# Supplementary Note: Sequential Replacements in a Nanobody Against a Phage Connector Protein

The target chain ended in a phenylalanine, an aromatic side chain at the tip of a flexible tail. Beside that tail, the modelled binding site took in helical surface rich in acidic side chains, with a lysine and some apolar residues among them. The target was the phage gp6-like head-tail connector protein from Bacillales, and the binder was a nanobody. Structures and outcomes alike were computed, not measured: each reported effect rests on how a structure prediction model judged the interface.

Target sequence: MIHMTVDENIVKEFKEHVRISHDSENDSLKRKLVASYADIQEKCGSFDINKHSRGKELVFERTRYVINDALEYFDKNFISQLNSLSFELYEPSEEGASDETF

Starting nanobody: QVQLVESGGGLVQAGGSLRLSCAASGRSSIPLYVGWFRQAPGKEREIVGAIRNFINRTYYADSVRGRVTISRDYAQNTVYLQMNSLKPEDTAVYYCAARYERNSGALSDPSSYDYWGQGTQVTVSS

Predicted complex (target, then binder):
Amino acid sequence: MIHMTVDENIVKEFKEHVRISHDSENDSLKRKLVASYADIQEKCGSFDINKHSRGKELVFERTRYVINDALEYFDKNFISQLNSLSFELYEPSEEGASDETF
Amino acid sequence: QVQLVESGGGLVQAGGSLRLSCAASGRSSIPLYVGWFRQAPGKEREIVGAIRNFINRTYYADSVRGRVTISRDYAQNTVYLQMNSLKPEDTAVYYCAARYERNSGALSDPSSYDYWGQGTQVTVSS
Repeated sequence: MIHMTVDENIVKEFKEHVRISHDSENDSLKRKLVASYADIQEKCGSFDINKHSRGKELVFERTRYVINDALEYFDKNFISQLNSLSFELYEPSEEGASDETF
Repeated sequence: QVQLVESGGGLVQAGGSLRLSCAASGRSSIPLYVGWFRQAPGKEREIVGAIRNFINRTYYADSVRGRVTISRDYAQNTVYLQMNSLKPEDTAVYYCAARYERNSGALSDPSSYDYWGQGTQVTVSS
């Protein structure tokens, strides 16, 4: 079974990453992590957050930008990493589906 | 909410060149696709080309292939349309449009784009 969701372990890891020690915001943090995961996958391609450390790092950084009210800077500040992840996650099947041509 | 502003339009003689710019503001998120469309008087809005951000992929309509190039500057959140060897039939209002989702329809379909600029006039004289 593929674990493609943000679970409690991911929330715990994120809290350690940003040094949050309380549990009063866990539902809110989970929602922000879910939104970040969806955004990174929409931009770069699908990945399993539990197995892909560079993808997970970007999800965490986007979420840190969200909680610091700085989201408007995330794409620009991380464009190199987003491009690199996009290139890594490229799938030949997506290229065949690129008959999204005109 | 995002605002798109086209610039760089004007009057140019046949055989000339123009570079159009599409600057995004109000939202720093980089759109997944930016499309360039044009509309001549009495005609339907038609695709000129598009760029898929985050990877290096561009798409062009057959009518302009070989004469246009789309590029981007991520730091400025700006996309460019370089047009060379312009012809009188290229005369139109040129629009840029932004799309934030992969699977919202064909890239040539105007309804698949979420945000639109107000347009910039390009006039090519003979």

Numbering is sequential along each chain, not an antibody scheme. Each candidate was built on the current lead, which at first was the starting nanobody.

## 1. L32Y + Y100Q

With L32Y + Y100Q swapped in, the nanobody was predicted to end up a weaker binder, and the current lead stayed as it was. Leu32, in CDR1, had packed against the target's Lys43, while Tyr100, in CDR3, had only grazed Glu42. Neither new side chain was placed reliably, so the contacts could not show which replacement did the harm.

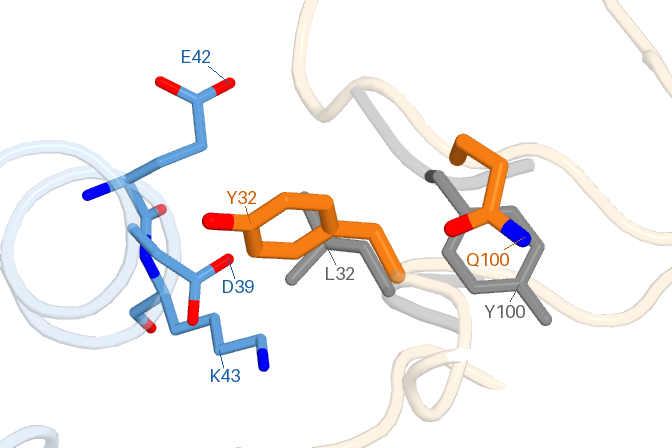
Close-up of L32Y + Y100Q near the target's Asp39, Glu42 and Lys43, with old side chains in gray, new ones in orange and target residues in blue. Dashes in these pictures mark polar contacts in a single prediction; the description keeps to bonds found in a majority of the models.

## 2. F54Q

F54Q was, by prediction, a severe downgrade to binding, and it was not kept. In CDR2, Phe54 had lain against the target's Lys43, Ile79 and Leu82. Gln54 had no dependable placement. A likely reason is that a polar amide was a poor substitute for an aromatic ring beside apolar Ile79 and Leu82.

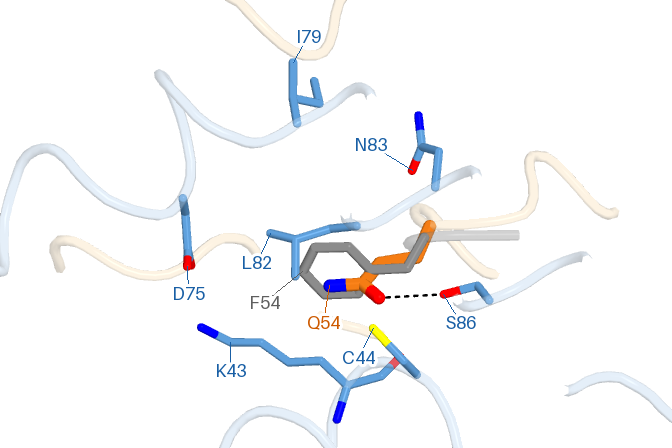
Close-up of F54Q with the target's Lys43, Cys44, Asp75, Ile79, Leu82, Asn83 and Ser86.

## 3. S28N

Following S28N, the complex with the target was predicted to be about equally stable, so the current lead was retained. The CDR1 residue Ser28 had hydrogen-bonded to the backbone of the target's Glu72 and Tyr73. Asn28 packed against Glu72 instead, and one modest contact probably offset the other.

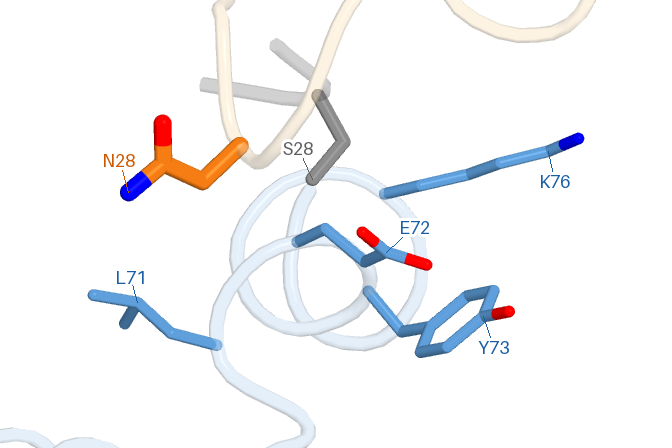
Close-up of S28N with the target's Leu71, Glu72, Tyr73 and Lys76.

## 4. S29E

S29E made predicted binding much weaker, and the current lead was unchanged. Ser29, also in CDR1, had hydrogen-bonded to the target's Asp75. Glu29 could not be placed with confidence. It brought a negative charge towards an acidic neighbor, and repulsion may explain the loss.

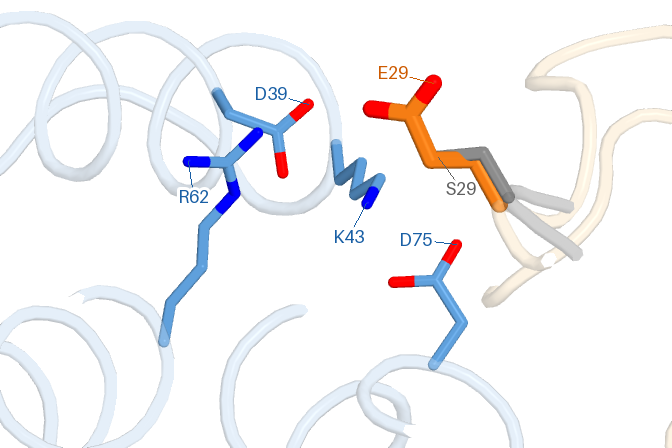
Close-up of S29E, laid onto the earlier design's pose, with the target's Asp39, Lys43, Arg62 and Asp75.

## 5. R57N + R102V

When R57N + R102V was introduced, the complex was predicted to be weaker, and neither replacement was kept. Arg57, in CDR2, had made only slight contact with the target's Tyr90 and Glu95. Arg102, in CDR3, had done more: a backbone hydrogen bond to Glu42, packing on that residue and a salt bridge with Glu94. Both replacements removed positive charge from an acidic area, a plausible cause, although their effects could not be separated.

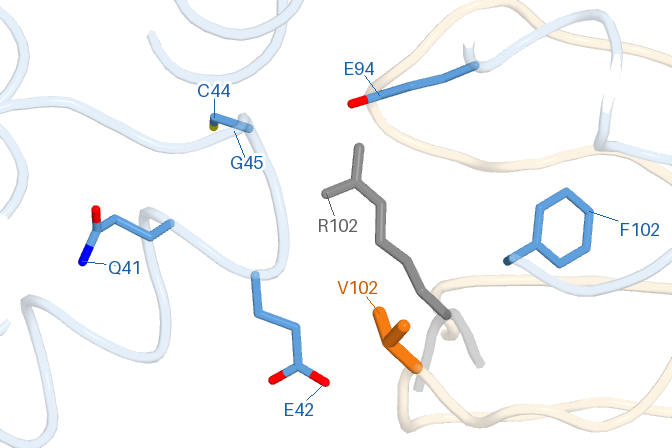
Close-up of R102V with the target's Gln41, Glu42, Cys44, Gly45, Glu94 and Phe102.

## 6. F54S

With F54S swapped in, the nanobody was predicted to end up a far weaker binder, and Phe54 stayed in the current lead. The phenylalanine's packing on the target's Lys43, Ile79 and Leu82 was again at stake. Ser54 had no reliable pose, and its small polar side chain probably could not cover the same surface.

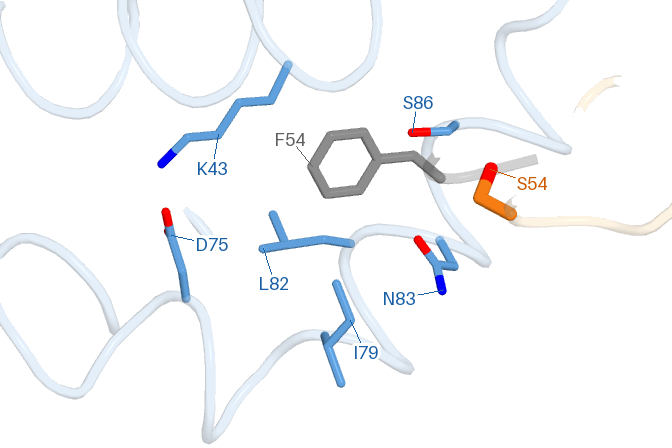
Close-up of F54S with the target's Lys43, Asp75, Ile79, Leu82, Asn83 and Ser86.

## 7. I55L + A106R

I55L + A106R was, by prediction, an upgrade to binding, and both replacements entered the current lead. In CDR2, Ile55 had packed on the target's Ser86; Leu55 reached Tyr90 as well. In CDR3, Ala106 had no steady contact, and Arg106 made only light ones with Ser98, Asp99 and Thr101. Hydrogen bonds from Ser28 to the Glu72 backbone and from Ser29 to Asp75 disappeared. The added apolar contact at Leu55 may have helped, but the pair was not separated.

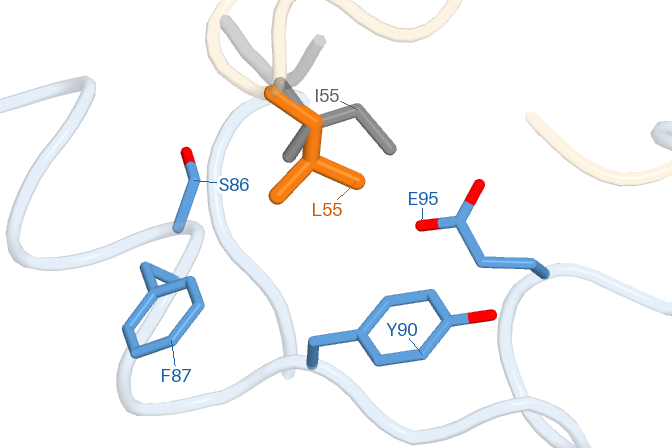
Close-up of I55L with the target's Ser86, Phe87, Tyr90 and Glu95.

## 8. L32M

Following L32M, the complex with the target was predicted to be less stable, and the replacement was dropped. Met32 still packed on the target's Lys43, as Leu32 had. Elsewhere, the binder's Arg52 exchanged a hydrogen bond to the Lys43 backbone for a salt bridge with Glu100, and Arg106 gained a hydrogen bond to the Thr101 backbone. These contacts did not clearly explain the decline.

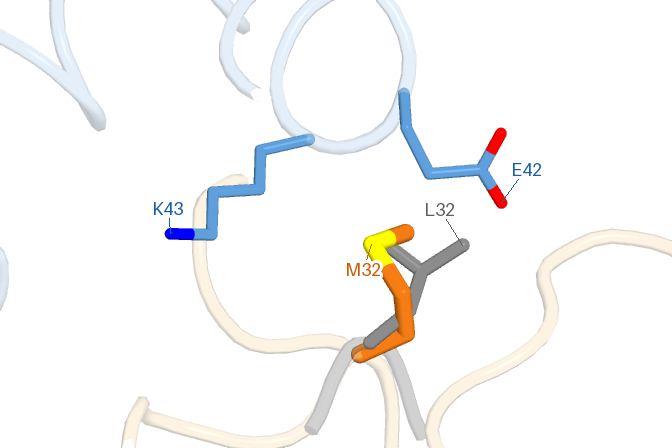
Close-up of L32M with the target's Glu42 and Lys43.

## 9. S28F + L32R

S28F + L32R made predicted binding stronger, and both replacements joined the current lead. Ser28 no longer had a steady contact, whereas Phe28 packed on the target's Glu72. Leu32 had packed on Lys43; Arg32 instead hydrogen-bonded to the backbone of Glu42 and Glu94 and formed a salt bridge with Glu95. Arg102 also gained a salt bridge with Glu42. Opposite charges offer a likely reason, but the share due to each replacement remained unknown.

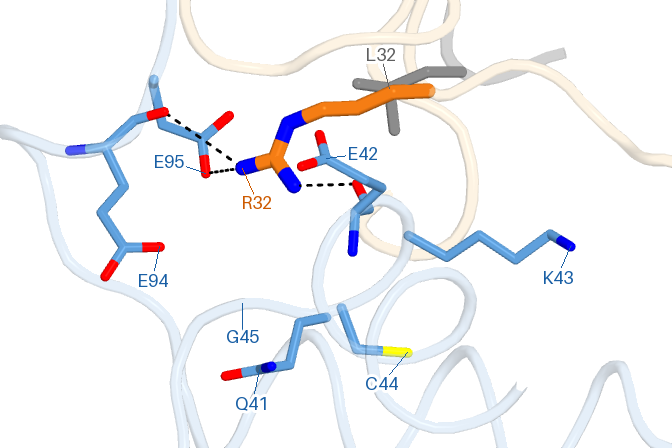
Close-up of L32R with the target's Gln41, Glu42, Lys43, Cys44, Gly45, Glu94 and Glu95.

## 10. S108I

When S108I was introduced, the complex was predicted to be tighter, and the replacement was carried forward. Ser108, in CDR3, had made only marginal contact with the target's Phe102. Ile108 packed firmly on it, probably because a larger apolar side chain suited the aromatic ring better. As the only replacement, it could be credited with the predicted gain.

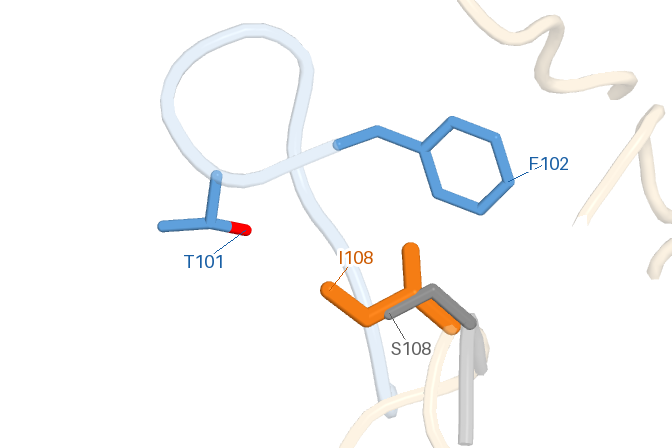
Close-up of S108I with the target's Thr101 and Phe102.

## 11. F54E + Y59Q

With F54E + Y59Q swapped in, the nanobody was predicted to end up a far weaker binder, and the current lead stood. Both positions lie in CDR2. Phe54 had packed on the target's Lys43, Leu82 and Asn83, and Tyr59 on Ala97 and Phe102. Neither substitute was confidently placed. Two aromatic rings were lost together, which probably mattered, though the damage could not be divided between them.

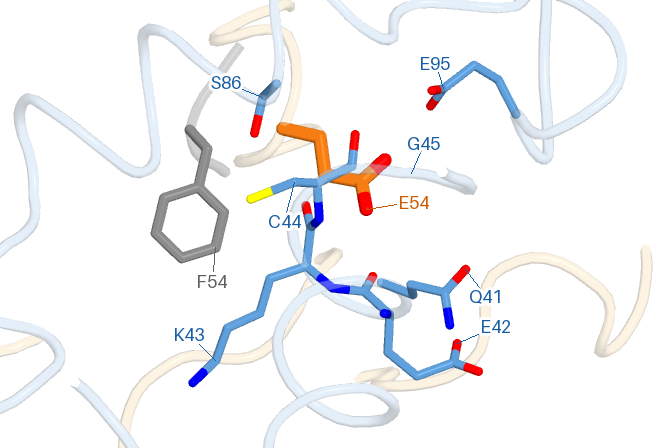
Close-up of F54E, laid onto the earlier design's pose, with the target's Gln41, Glu42, Lys43, Cys44, Gly45, Ser86 and Glu95.

## 12. R102T + R106Y

R102T + R106Y was, by prediction, a severe downgrade to binding, and neither replacement was kept. Arg102 had packed on the target's Gln41 and Glu42, formed a salt bridge with Glu42, and hydrogen-bonded to Ser46 and the Gln41 backbone. Thr102 kept none of these, making only a backbone hydrogen bond to Ser98. Tyr106 packed on Ala97, where Arg106 had made slight contacts. Loss of the arginine's charge and reach was the likelier cause, but the pair left this unproven.

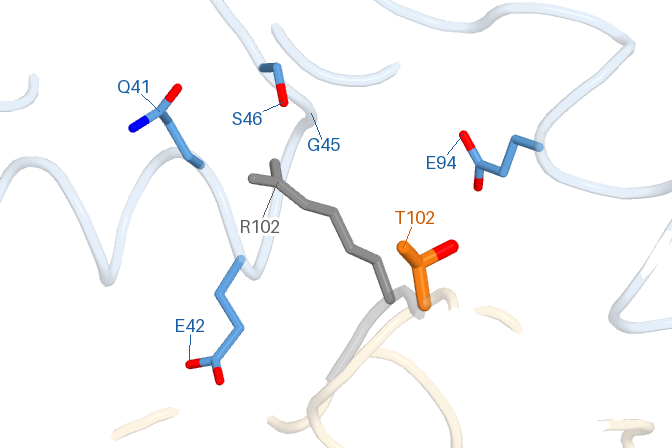
Close-up of R102T with the target's Gln41, Glu42, Gly45, Ser46 and Glu94.

## 13. F28Q + F54E

Following F28Q + F54E, the complex with the target was predicted to be far less stable, and the current lead was unchanged. Phe28 had packed on the target's Glu72, and Phe54 on Lys43, Leu82 and Asn83. Neither new side chain had a trustworthy pose. Polar groups probably served poorly where aromatic packing was lost, but the result did not isolate either position.

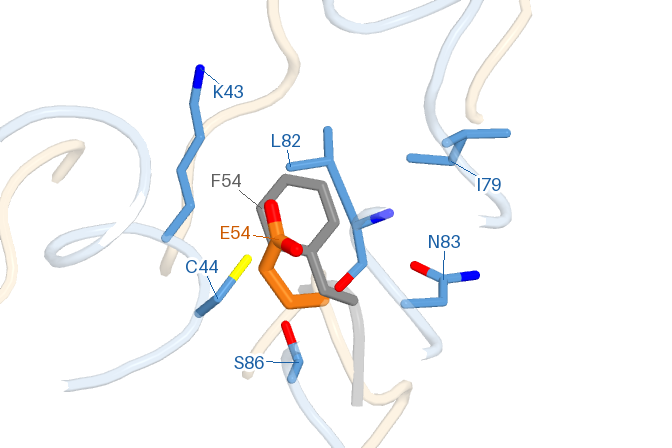
Close-up of F54E, laid onto the earlier design's pose, with the target's Lys43, Cys44, Ile79, Leu82, Asn83 and Ser86.

## 14. R52Q + R106L

R52Q + R106L made predicted binding much weaker, and both replacements were discarded. Arg52, in CDR2, had hydrogen-bonded to the Lys43 backbone and formed a salt bridge with the target's Glu95. Uncharged Gln52 could not form that salt bridge and packed on Phe102 instead, while Leu106 packed on Ala97. The whole pose shifted, and Arg102 lost its salt bridge with Glu42, so no single cause could be assigned.

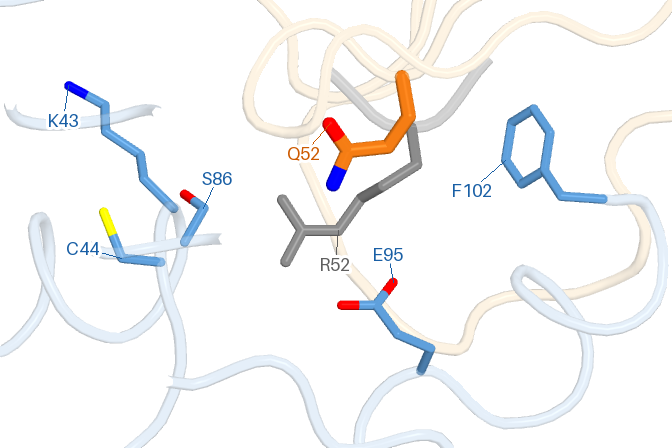
Close-up of R52Q with the target's Lys43, Cys44, Ser86, Glu95 and Phe102.

## 15. I30T + Y33H

When I30T + Y33H was introduced, the complex was predicted to be far weaker, and the current lead was retained. Both positions are in CDR1. Thr30 kept the backbone hydrogen bond to the target's Asp75 and added another, but lost the packing of Ile30. Tyr33 had hydrogen-bonded to Glu95 and the Gly96 backbone; His33 merely brushed Asp99. Those lost hydrogen bonds may have contributed, although the replacements were not tested apart.

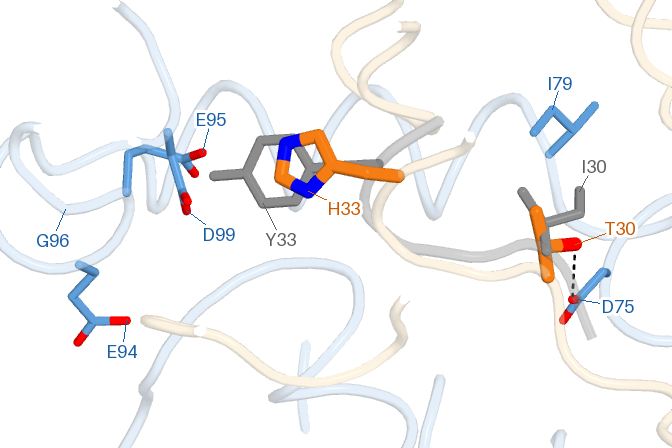
Close-up of I30T + Y33H with the target's Asp75, Ile79, Glu94, Glu95, Gly96 and Asp99.

## 16. I30D + R106T

With I30D + R106T swapped in, the nanobody was predicted to end up a far weaker binder, and neither replacement was adopted. Ile30 had packed on the target's Asp75 and held a backbone hydrogen bond to it. Arg106 had only skimmed Gly96 and Thr101. Neither new residue was placed reliably. Asp30 put like charge near Asp75, a plausible source of trouble, but the pairing left doubt.

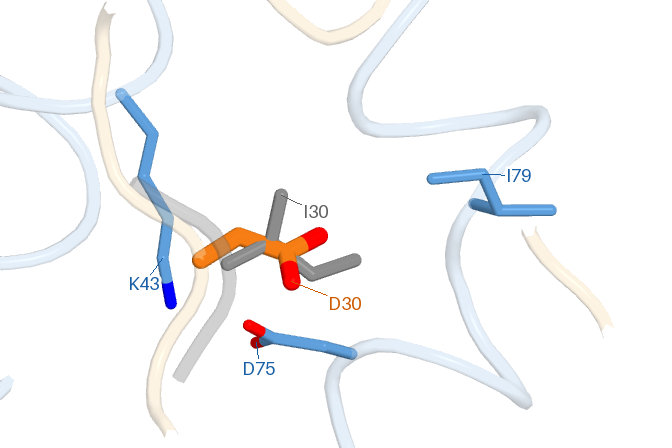
Close-up of I30D, laid onto the earlier design's pose, with the target's Lys43, Asp75 and Ile79.

## 17. S29R + R102D

S29R + R102D was, by prediction, a severe downgrade to binding, and the current lead was kept. Ser29 had hydrogen-bonded to the target's Lys43, and Arg102 had held its network around Gln41, Glu42 and Ser46. Neither substitute had a dependable pose. Asp102 reversed the charge facing Glu42, which probably hurt, though Arg29 could have contributed too.

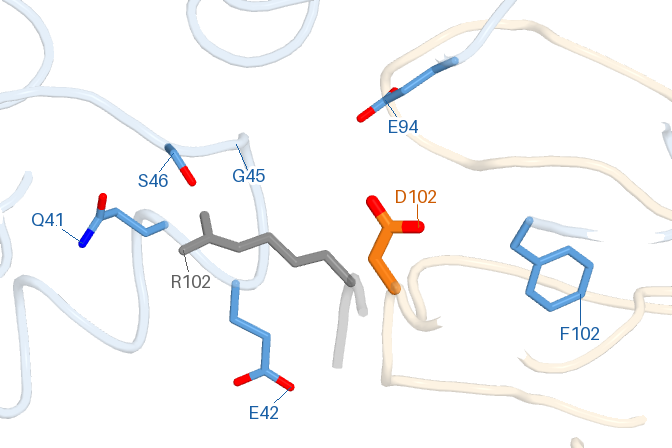
Close-up of R102D with the target's Gln41, Glu42, Gly45, Ser46, Glu94 and Phe102.

## Final design

The last current lead was the best design overall. It carried S28F, L32R, I55L, A106R and S108I, and was predicted to bind far better than the starting nanobody.

Final nanobody: QVQLVESGGGLVQAGGSLRLSCAASGRFSIPRYVGWFRQAPGKEREIVGAIRNFLNRTYYADSVRGRVTISRDYAQNTVYLQMNSLKPEDTAVYYCAARYERNSGRLIDPSSYDYWGQGTQVTVSS

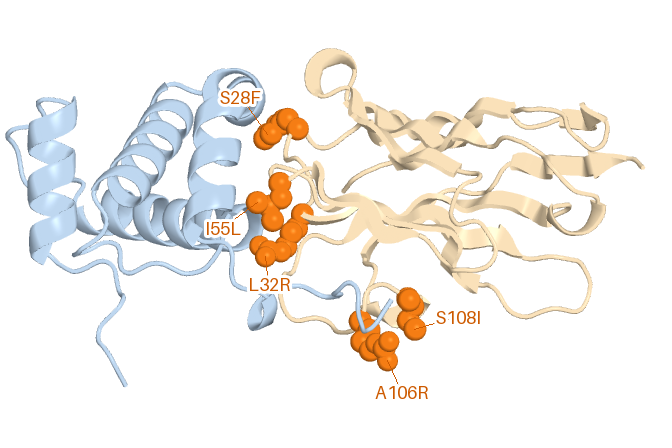
The whole final complex, with the target in pale blue, the binder in pale orange and the side chains that differ from the start as orange spheres.

## What this target wants from a binder

The predictions favored an aromatic side chain at position 54, over the target's Lys43, Leu82 and Asn83. Glutamine and serine there each did great predicted harm alone, and glutamate appeared only in failing pairs. At position 108, an apolar side chain against Phe102 was favored, with isoleucine's benefit isolated. Tyr59 also packed on Phe102, but was tested only in a pair.

Arginines appeared to suit the acidic side of the site. Arg102 engaged Glu42, and every pair that removed it was predicted to be worse. Arg32 and Arg52 both reached Glu95, though their evidence also came from pairs. At position 32, methionine alone was unfavorable.

In CDR1, small, uncharged Ser29 was preferred to glutamate, a clear case against adding negative charge there. Ile30 and Tyr33 seemed worth keeping, with less certainty. Phe28, Leu55 and Arg106 belonged to improved pairs, so their separate value remained open; Arg106 itself made only slight contacts. Overall, the predictions favored keeping the apolar and aromatic packing, placing positive charge near Glu42 and Glu95, and avoiding acidic replacements near Asp75 and Glu42.